Researcher: The target is an ArsR family transcriptional regulator: MSETDRHPTADVRQPEPPLPEESGLTLEEYLAMQQAIGHPTRFRILRTIVANDELSASDLKAAVDVESHNFHYHLDELVDVGLVDKRQRRTADSHGFYTYYRPTAMGSGILEHGVEELMRREREFNDAYS

The starting design is a 69-residue minibinder: SEAAREVRRLLEMLRDFERNFAEQFEEILKTDGANDPEFLRFFFSLFPSLLELFAEKIRAIIERAERAS

A model of the two together, with the target as the first chain:
């Protein structure tokens, strides 16, 4: 369980850094996340990434039975809404880059809990510290 | 008023969400997702959380308006 919004910076004593006018997760961002994960293929992709911690694009595609052109579209949708983090890694062996994918905290959190557990955690957040 | 404009925008967003959610369900019915109970339970489990978020946003608007008055 992590905070559902941005951390109001640890040790923030002054509003020194420039802050966006509407910083953190907006209602629009939550709506976009829920719309993105409301697709069975994207649900399966995210579940696969969470189960494996990180995967290259090729390993992920092999683990999820999705047509190649649909796969990249769905994966990009998850990245765009912040449920999946797209990374690049340079290795000395390859002299190039390879792309891998990891879940974000929100992506992991959405999937770790079923219907009942999600509602229970939500109540705990609303009552205690959210 | 500023608060009234903010609430109007939230209500429009809620209406759009409801429409999009219903459309997603219609699309799911055309796929193998309609036969995936784990996915369906997950899909519908997000609805109460989102309604609570709208309620919190409305509550925050009211609180700001009370402080400004």

Where do they meet?

Modeller: The structures are model-generated and the binding effects computed from them, so neither is measured. The site is mostly helical. From binder helix 1, M13 lies against target L27 and E28, F17 meets target L31, and Q24 hydrogen-bonds to the target backbone at Q35 and G38.

From binder helix 2, E38 forms a salt bridge with target R47, F39 covers target G38, H39, P40 and F43, and F42 nestles against target I37, F43, I110 and L111. Further along, binder S45 touches target V115, while binder L46, L50, L53, F54 and K57 follow the strip formed by target Q34, L31 and L27.

Researcher: Does the E38->W/F42->H/L46->F variant enhance predicted binding?

Modeller: No, it reduces predicted binding. Binder W38 cannot keep the salt bridge to target R47. H42 hydrogen-bonds to the backbone of target I110, but puts a polar ring among hydrophobic side chains. F46 still meets target Q34. The pose also shifts, so no single substitution can be blamed.

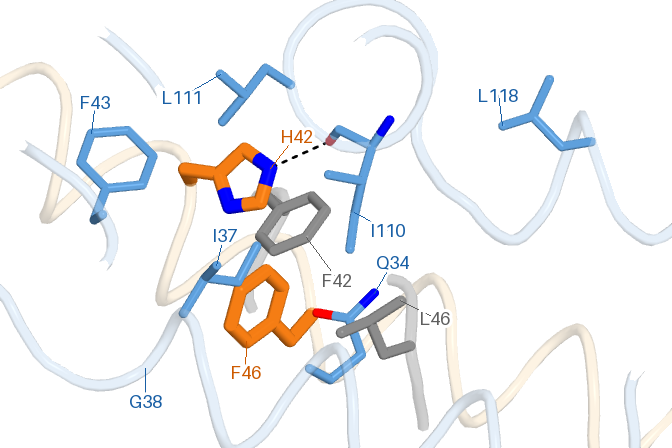
F42->H and L46->F near target Q34, I37, F43 and I110, with old side chains gray, new ones orange and target residues blue. The close-ups each come from a single predicted structure, whose polar contacts are dashed; the text follows the consensus of the predictions, so the two can differ.

Researcher: Is the binder expected to bind better with F39->L/S45->W?

Modeller: No, far worse, and no reliable pose emerges. Leucine may cover target G38 through P40 less well than the aromatic ring, and tryptophan may crowd target V115, but both ideas rest on the old contacts alone.

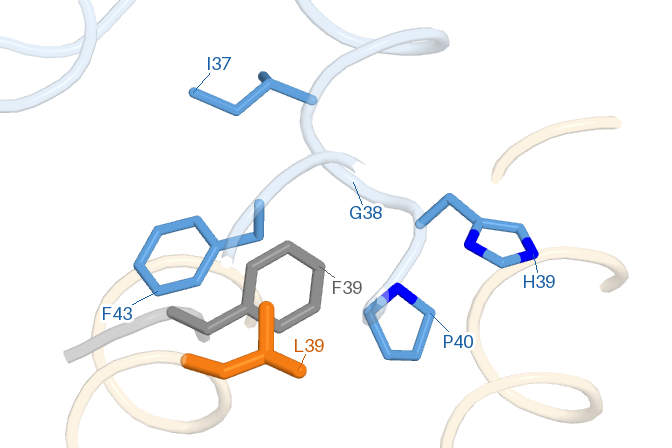
F39->L beside target G38, H39, P40 and F43.

Researcher: If we make Q24->R/E52->D, do we lose predicted affinity?

Modeller: Yes, predicted affinity falls. Binder R24 bonds to the target backbone at Q34, giving up glutamine's bonds at Q35 and G38. In helix 2, E52 has no steady partner, whereas D52 sits near the like charge of target E116. Either change could contribute.

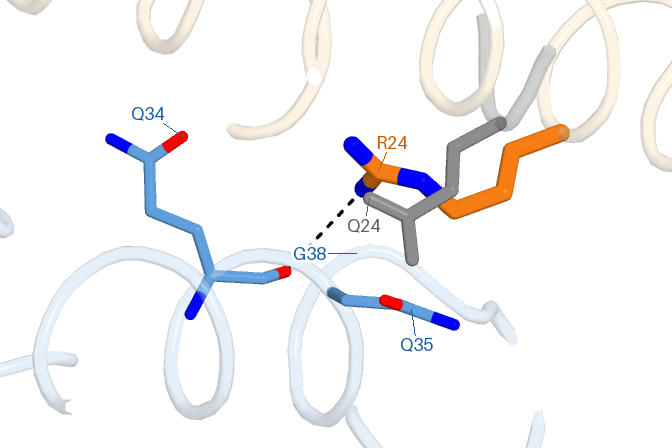
Q24->R with target Q34, Q35 and G38.

Researcher: Does L50->Y/E52->Q/E56->N enhance modelled binding?

Modeller: No, it weakens it in the model, so the start remains the running best. Binder L50 rests against target L31 and Q34, but the larger tyrosine meets target Y30 instead, and binder F54 loses target L31. Binder positions 52 and 56 have little contact before or after, making disturbed packing a plausible cause.

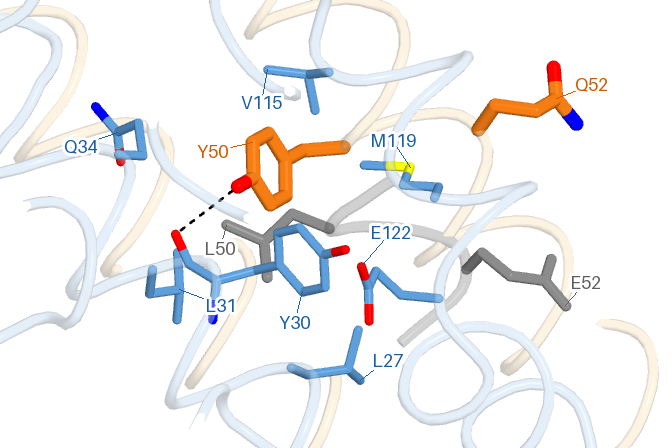
L50->Y and E52->Q amid target Y30, L31, Q34 and M119.

Researcher: Is binding predicted to be better with E26->R/E27->D?

Modeller: Yes, better, and this becomes the running best. Neither helix 1 position steadily touches the target, before or after. Elsewhere, binder L50 gains target V115 and E56 reaches target R123, while K57 leaves target L27. Making the binder less negative might suit this acidic target, but direct contacts don't explain the gain.

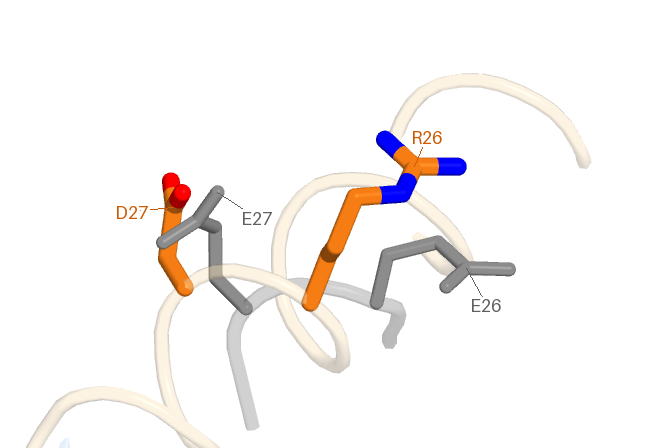
E26->R and E27->D, with no target residue near enough to draw.

Researcher: If we make L46->N, does computed affinity drop?

Modeller: Yes, it drops. Binder L46, in the middle of helix 2, lies against target Q34 and V115. Asparagine trades that packing for a hydrogen bond to the V115 backbone, and binder F42 loses target L111. The bond apparently cannot repay the loss of leucine's nonpolar surface.

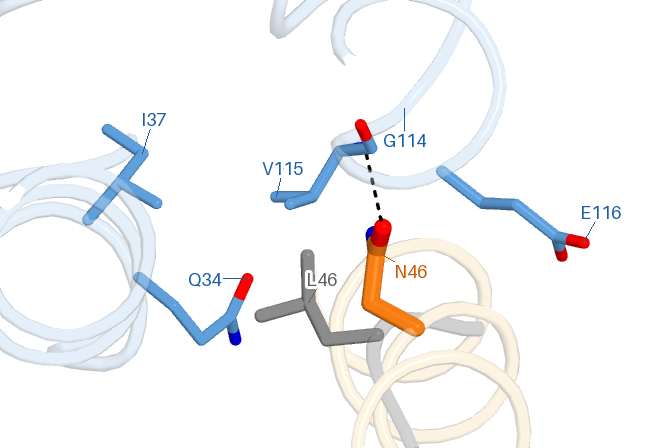
L46->N near target Q34, I37 and V115.

Researcher: Does the E56->Q variant enhance predicted binding?

Modeller: Yes, it does, and it is carried forward. This helix 2 residue moves from target R123 to target L19, and binder F21 gains target Q34. Glutamine keeps glutamate's length without its charge, which may make lying beside a leucine easier.

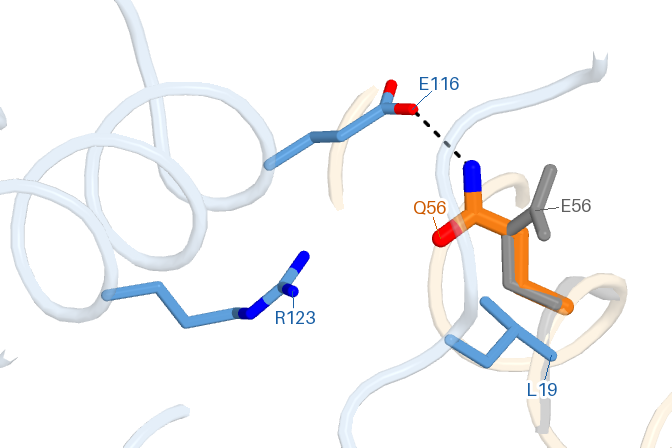
E56->Q with target L19, E116 and R123.

Researcher: Does the modelled binder bind better with Q24->H/L53->I?

Modeller: No, far worse in the prediction. Binder H24 keeps the backbone bond to target Q35 but loses the hydrogen bonds to target Q34 and G38. Binder L53 spans target L27, Y30 and M119, whereas isoleucine, branching nearer the backbone, reaches only M119. Shape may matter at both positions.

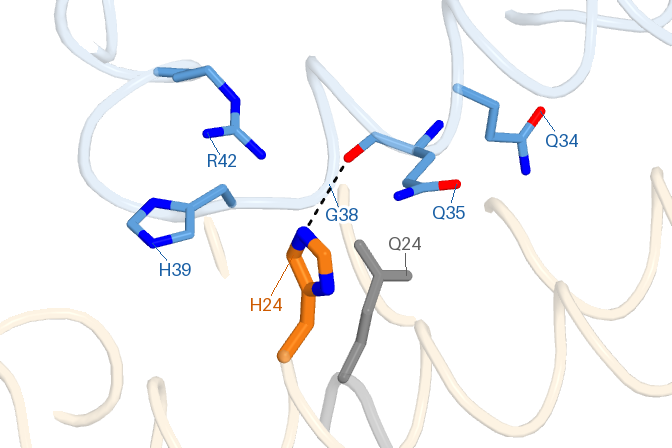
Q24->H beside target Q34, Q35, G38 and H39.

Researcher: If we make E52->D/L53->A, should we expect to lose affinity?

Modeller: Yes, expected affinity falls. Binder A53 keeps target M119 but seems too short for target L27 and Y30. Binder E52 rests against target E116, while D52 just places a like charge nearby. Position 53 again loses reach, though its effect is not isolated.

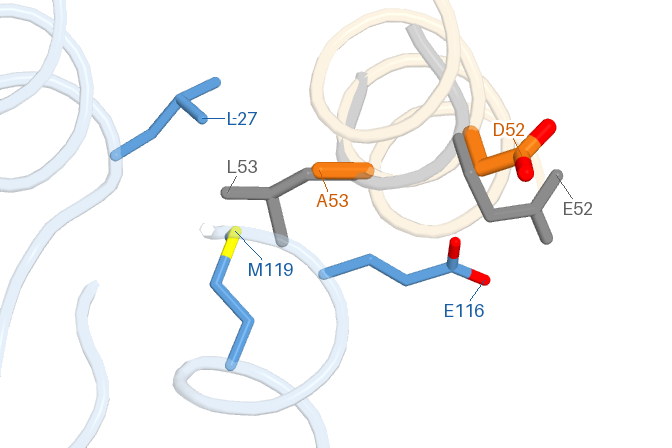
L53->A and E52->D near target L27, E116 and M119, with the old binder laid onto the new pose.

Researcher: Does M13->F/A60->L enhance computed binding?

Modeller: No, it sharply reduces computed binding. Binder F13 keeps methionine's partners, target L27 and E28, and adds target L31. Yet binder Q24 loses its hydrogen bonds to target Q34 and G38. Position 60, late in helix 2, has no lasting contact either way. Perhaps the rigid ring displaces helix 1.

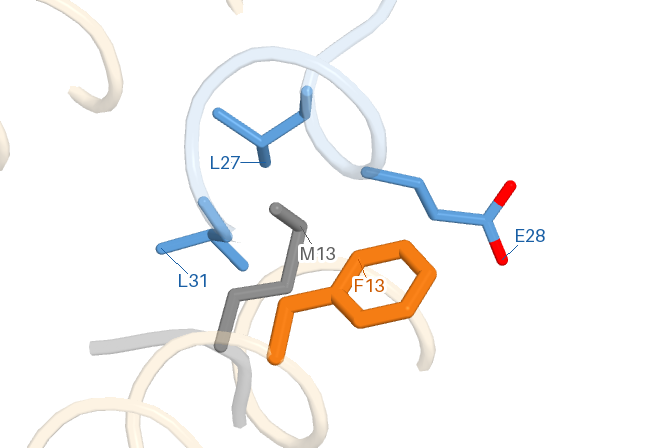
M13->F against target L27, E28 and L31.

Researcher: Is the binder predicted to bind better with L14->Q/S49->A/E52->D?

Modeller: Yes, better, and all three join the running best. Binder S49 only grazes target V115 and E116, whereas alanine settles against target V115 and M119. A small, nonpolar, helix-favoring residue plausibly suits that patch. However, binder D52 also lets go of target E116, and position 14 in helix 1, though without a steady partner, could act indirectly.

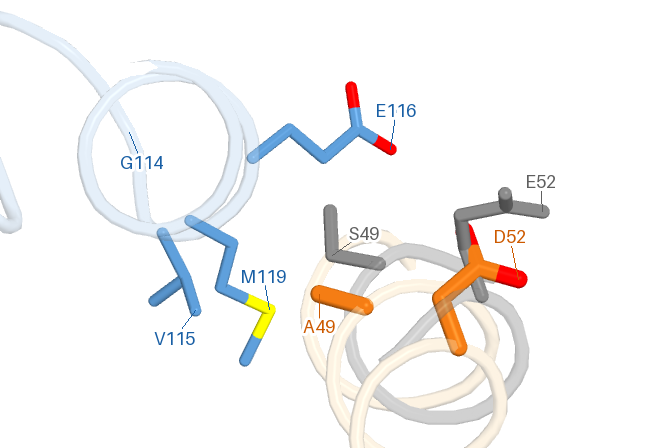
S49->A and E52->D by target V115, E116 and M119.

Researcher: If we make M13->N/T31->I/A49->V, do we lose modelled affinity?

Modeller: Yes, it falls steeply, and the model offers no trustworthy pose. Asparagine may lose methionine's hydrophobic contact with target L27, and valine may be too bulky against target V115 and M119. Binder T31, in the loop, only brushes target P40 beforehand. Their effects cannot be separated.

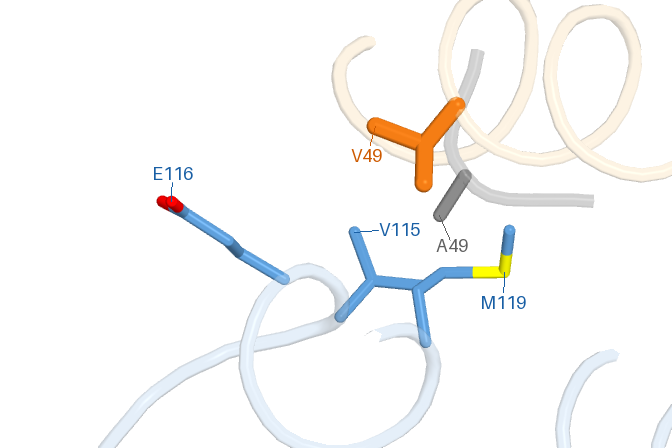
A49->V with target V115, E116 and M119.

Researcher: Does the F39->Y/L46->N variant enhance predicted binding?

Modeller: No, it greatly reduces it. Both residues keep their neighbors and add hydrogen bonds, Y39 to the backbone of target G38, and N46 to target Q34 and the V115 backbone. Meanwhile, binder Q24 loses its own bonds to G38 and Q34, suggesting competition for the same partners. L46->N is already unfavorable alone, so tyrosine's share is uncertain.

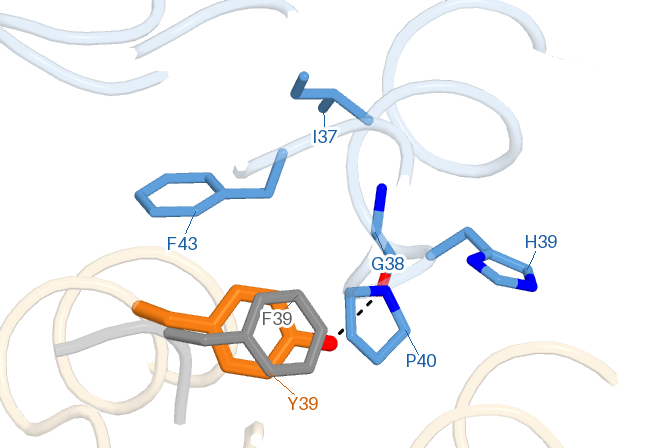
F39->Y alongside target G38, H39, P40 and F43.

Researcher: Is computed binding better with I61->T?

Modeller: No, about the same, so I61 stays. Neither residue at this position near the end of helix 2 engages the target steadily, which probably explains the tolerance.

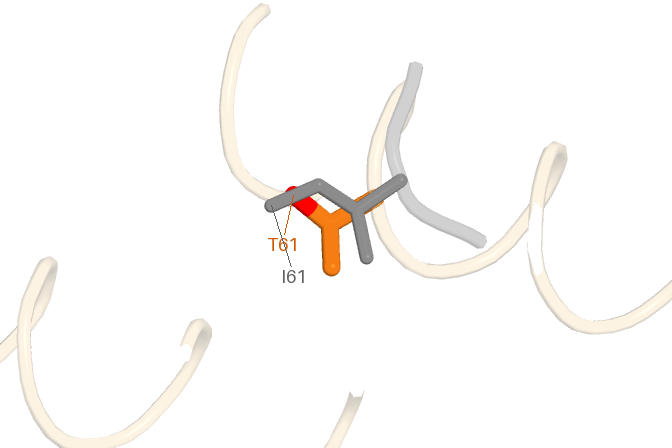
I61->T, with no target residue within drawing distance.

Researcher: If we make L46->M/F54->E, does it cost predicted affinity?

Modeller: Yes, predicted affinity falls a long way. Binder M46 keeps target Q34 but exchanges target V115 for I37. Binder F54 covers target L27 and L31, while glutamate reaches only L27. A charge against those leucines is likely costly, although methionine may contribute too.

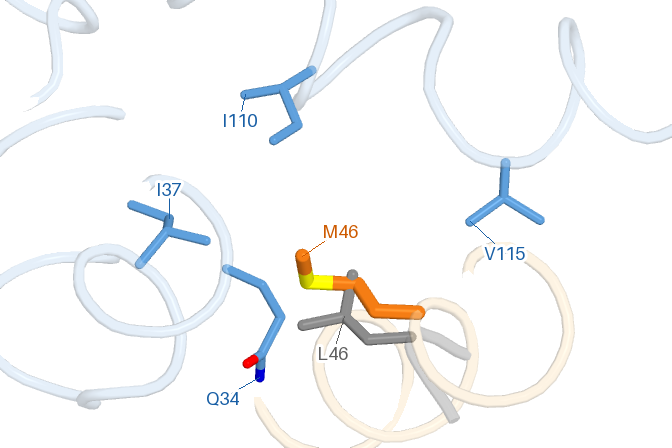
L46->M among target Q34, I37, I110 and V115.

Researcher: Does D52->E/Q56->S enhance modelled binding?

Modeller: No, modelled binding is essentially unaltered, and the running best stands. Binder E52 reaches target M119, where D52 has no steady partner. S56 hydrogen-bonds to target N126, where Q56 now only skims target E122 and R123. These peripheral contacts seem to bring little net benefit.

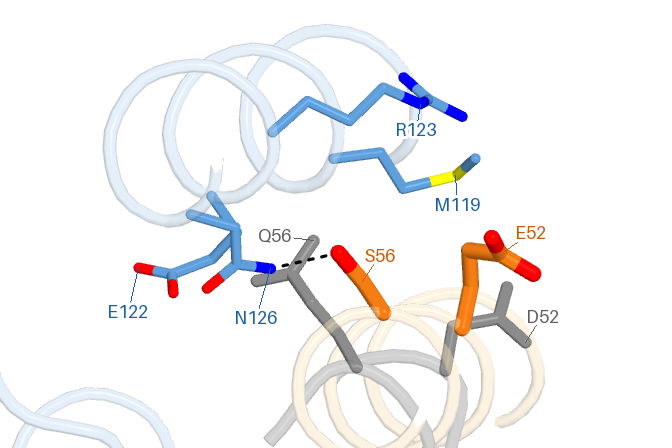
Q56->S and D52->E near target M119, E122, R123 and N126.

Researcher: Which design is best overall?

Modeller: The one carrying L14->Q/E26->R/E27->D/S49->A/E52->D/E56->Q. It has a confidently modelled interface and is predicted to bind far better than the start: SEAAREVRRLLEMQRDFERNFAEQFRDILKTDGANDPEFLRFFFSLFPALLDLFAQKIRAIIERAERAS

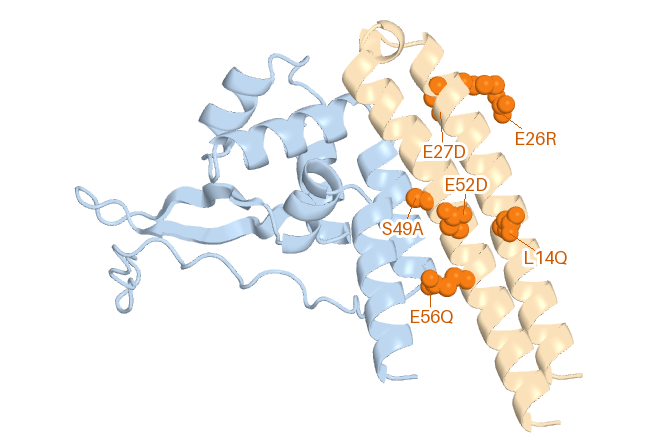
The whole final complex, with the target pale blue, the binder pale orange and side chains that differ from the start as orange spheres.

Researcher: What does this target want from a binder?

Modeller: The predictions favor a closely fitted hydrophobic face. Binder F39 and F42 supply aromatic rings for the surface around target I37, P40, F43 and L111, and the binder's own F43 covers target G38. Binder M13, F17, L50, L53 and F54 enclose the patch of target L27, Y30 and L31. Near target V115, leucine is favored at binder position 46 and a small alanine at 49.

Polar contacts frame that face. Binder Q24 hydrogen-bonds to target Q34 and the backbone of Q35 and G38, while binder D32 and E38 form salt bridges with target R44 and R47. Neutral glutamine is favored over glutamate at binder position 56, and the binder's R26 and D27 are favored as a pair, for unclear reasons.

The predictions argue against polar or charged replacements within the hydrophobic face, extra bulk at binder positions 13, 45, 49 and 50, shorter reach at 53, and disturbing Q24. Only the case against asparagine at 46 rests on a lone substitution, so the other warnings are less certain. Overall, they favor preserving snug packing over adding hydrogen bonds.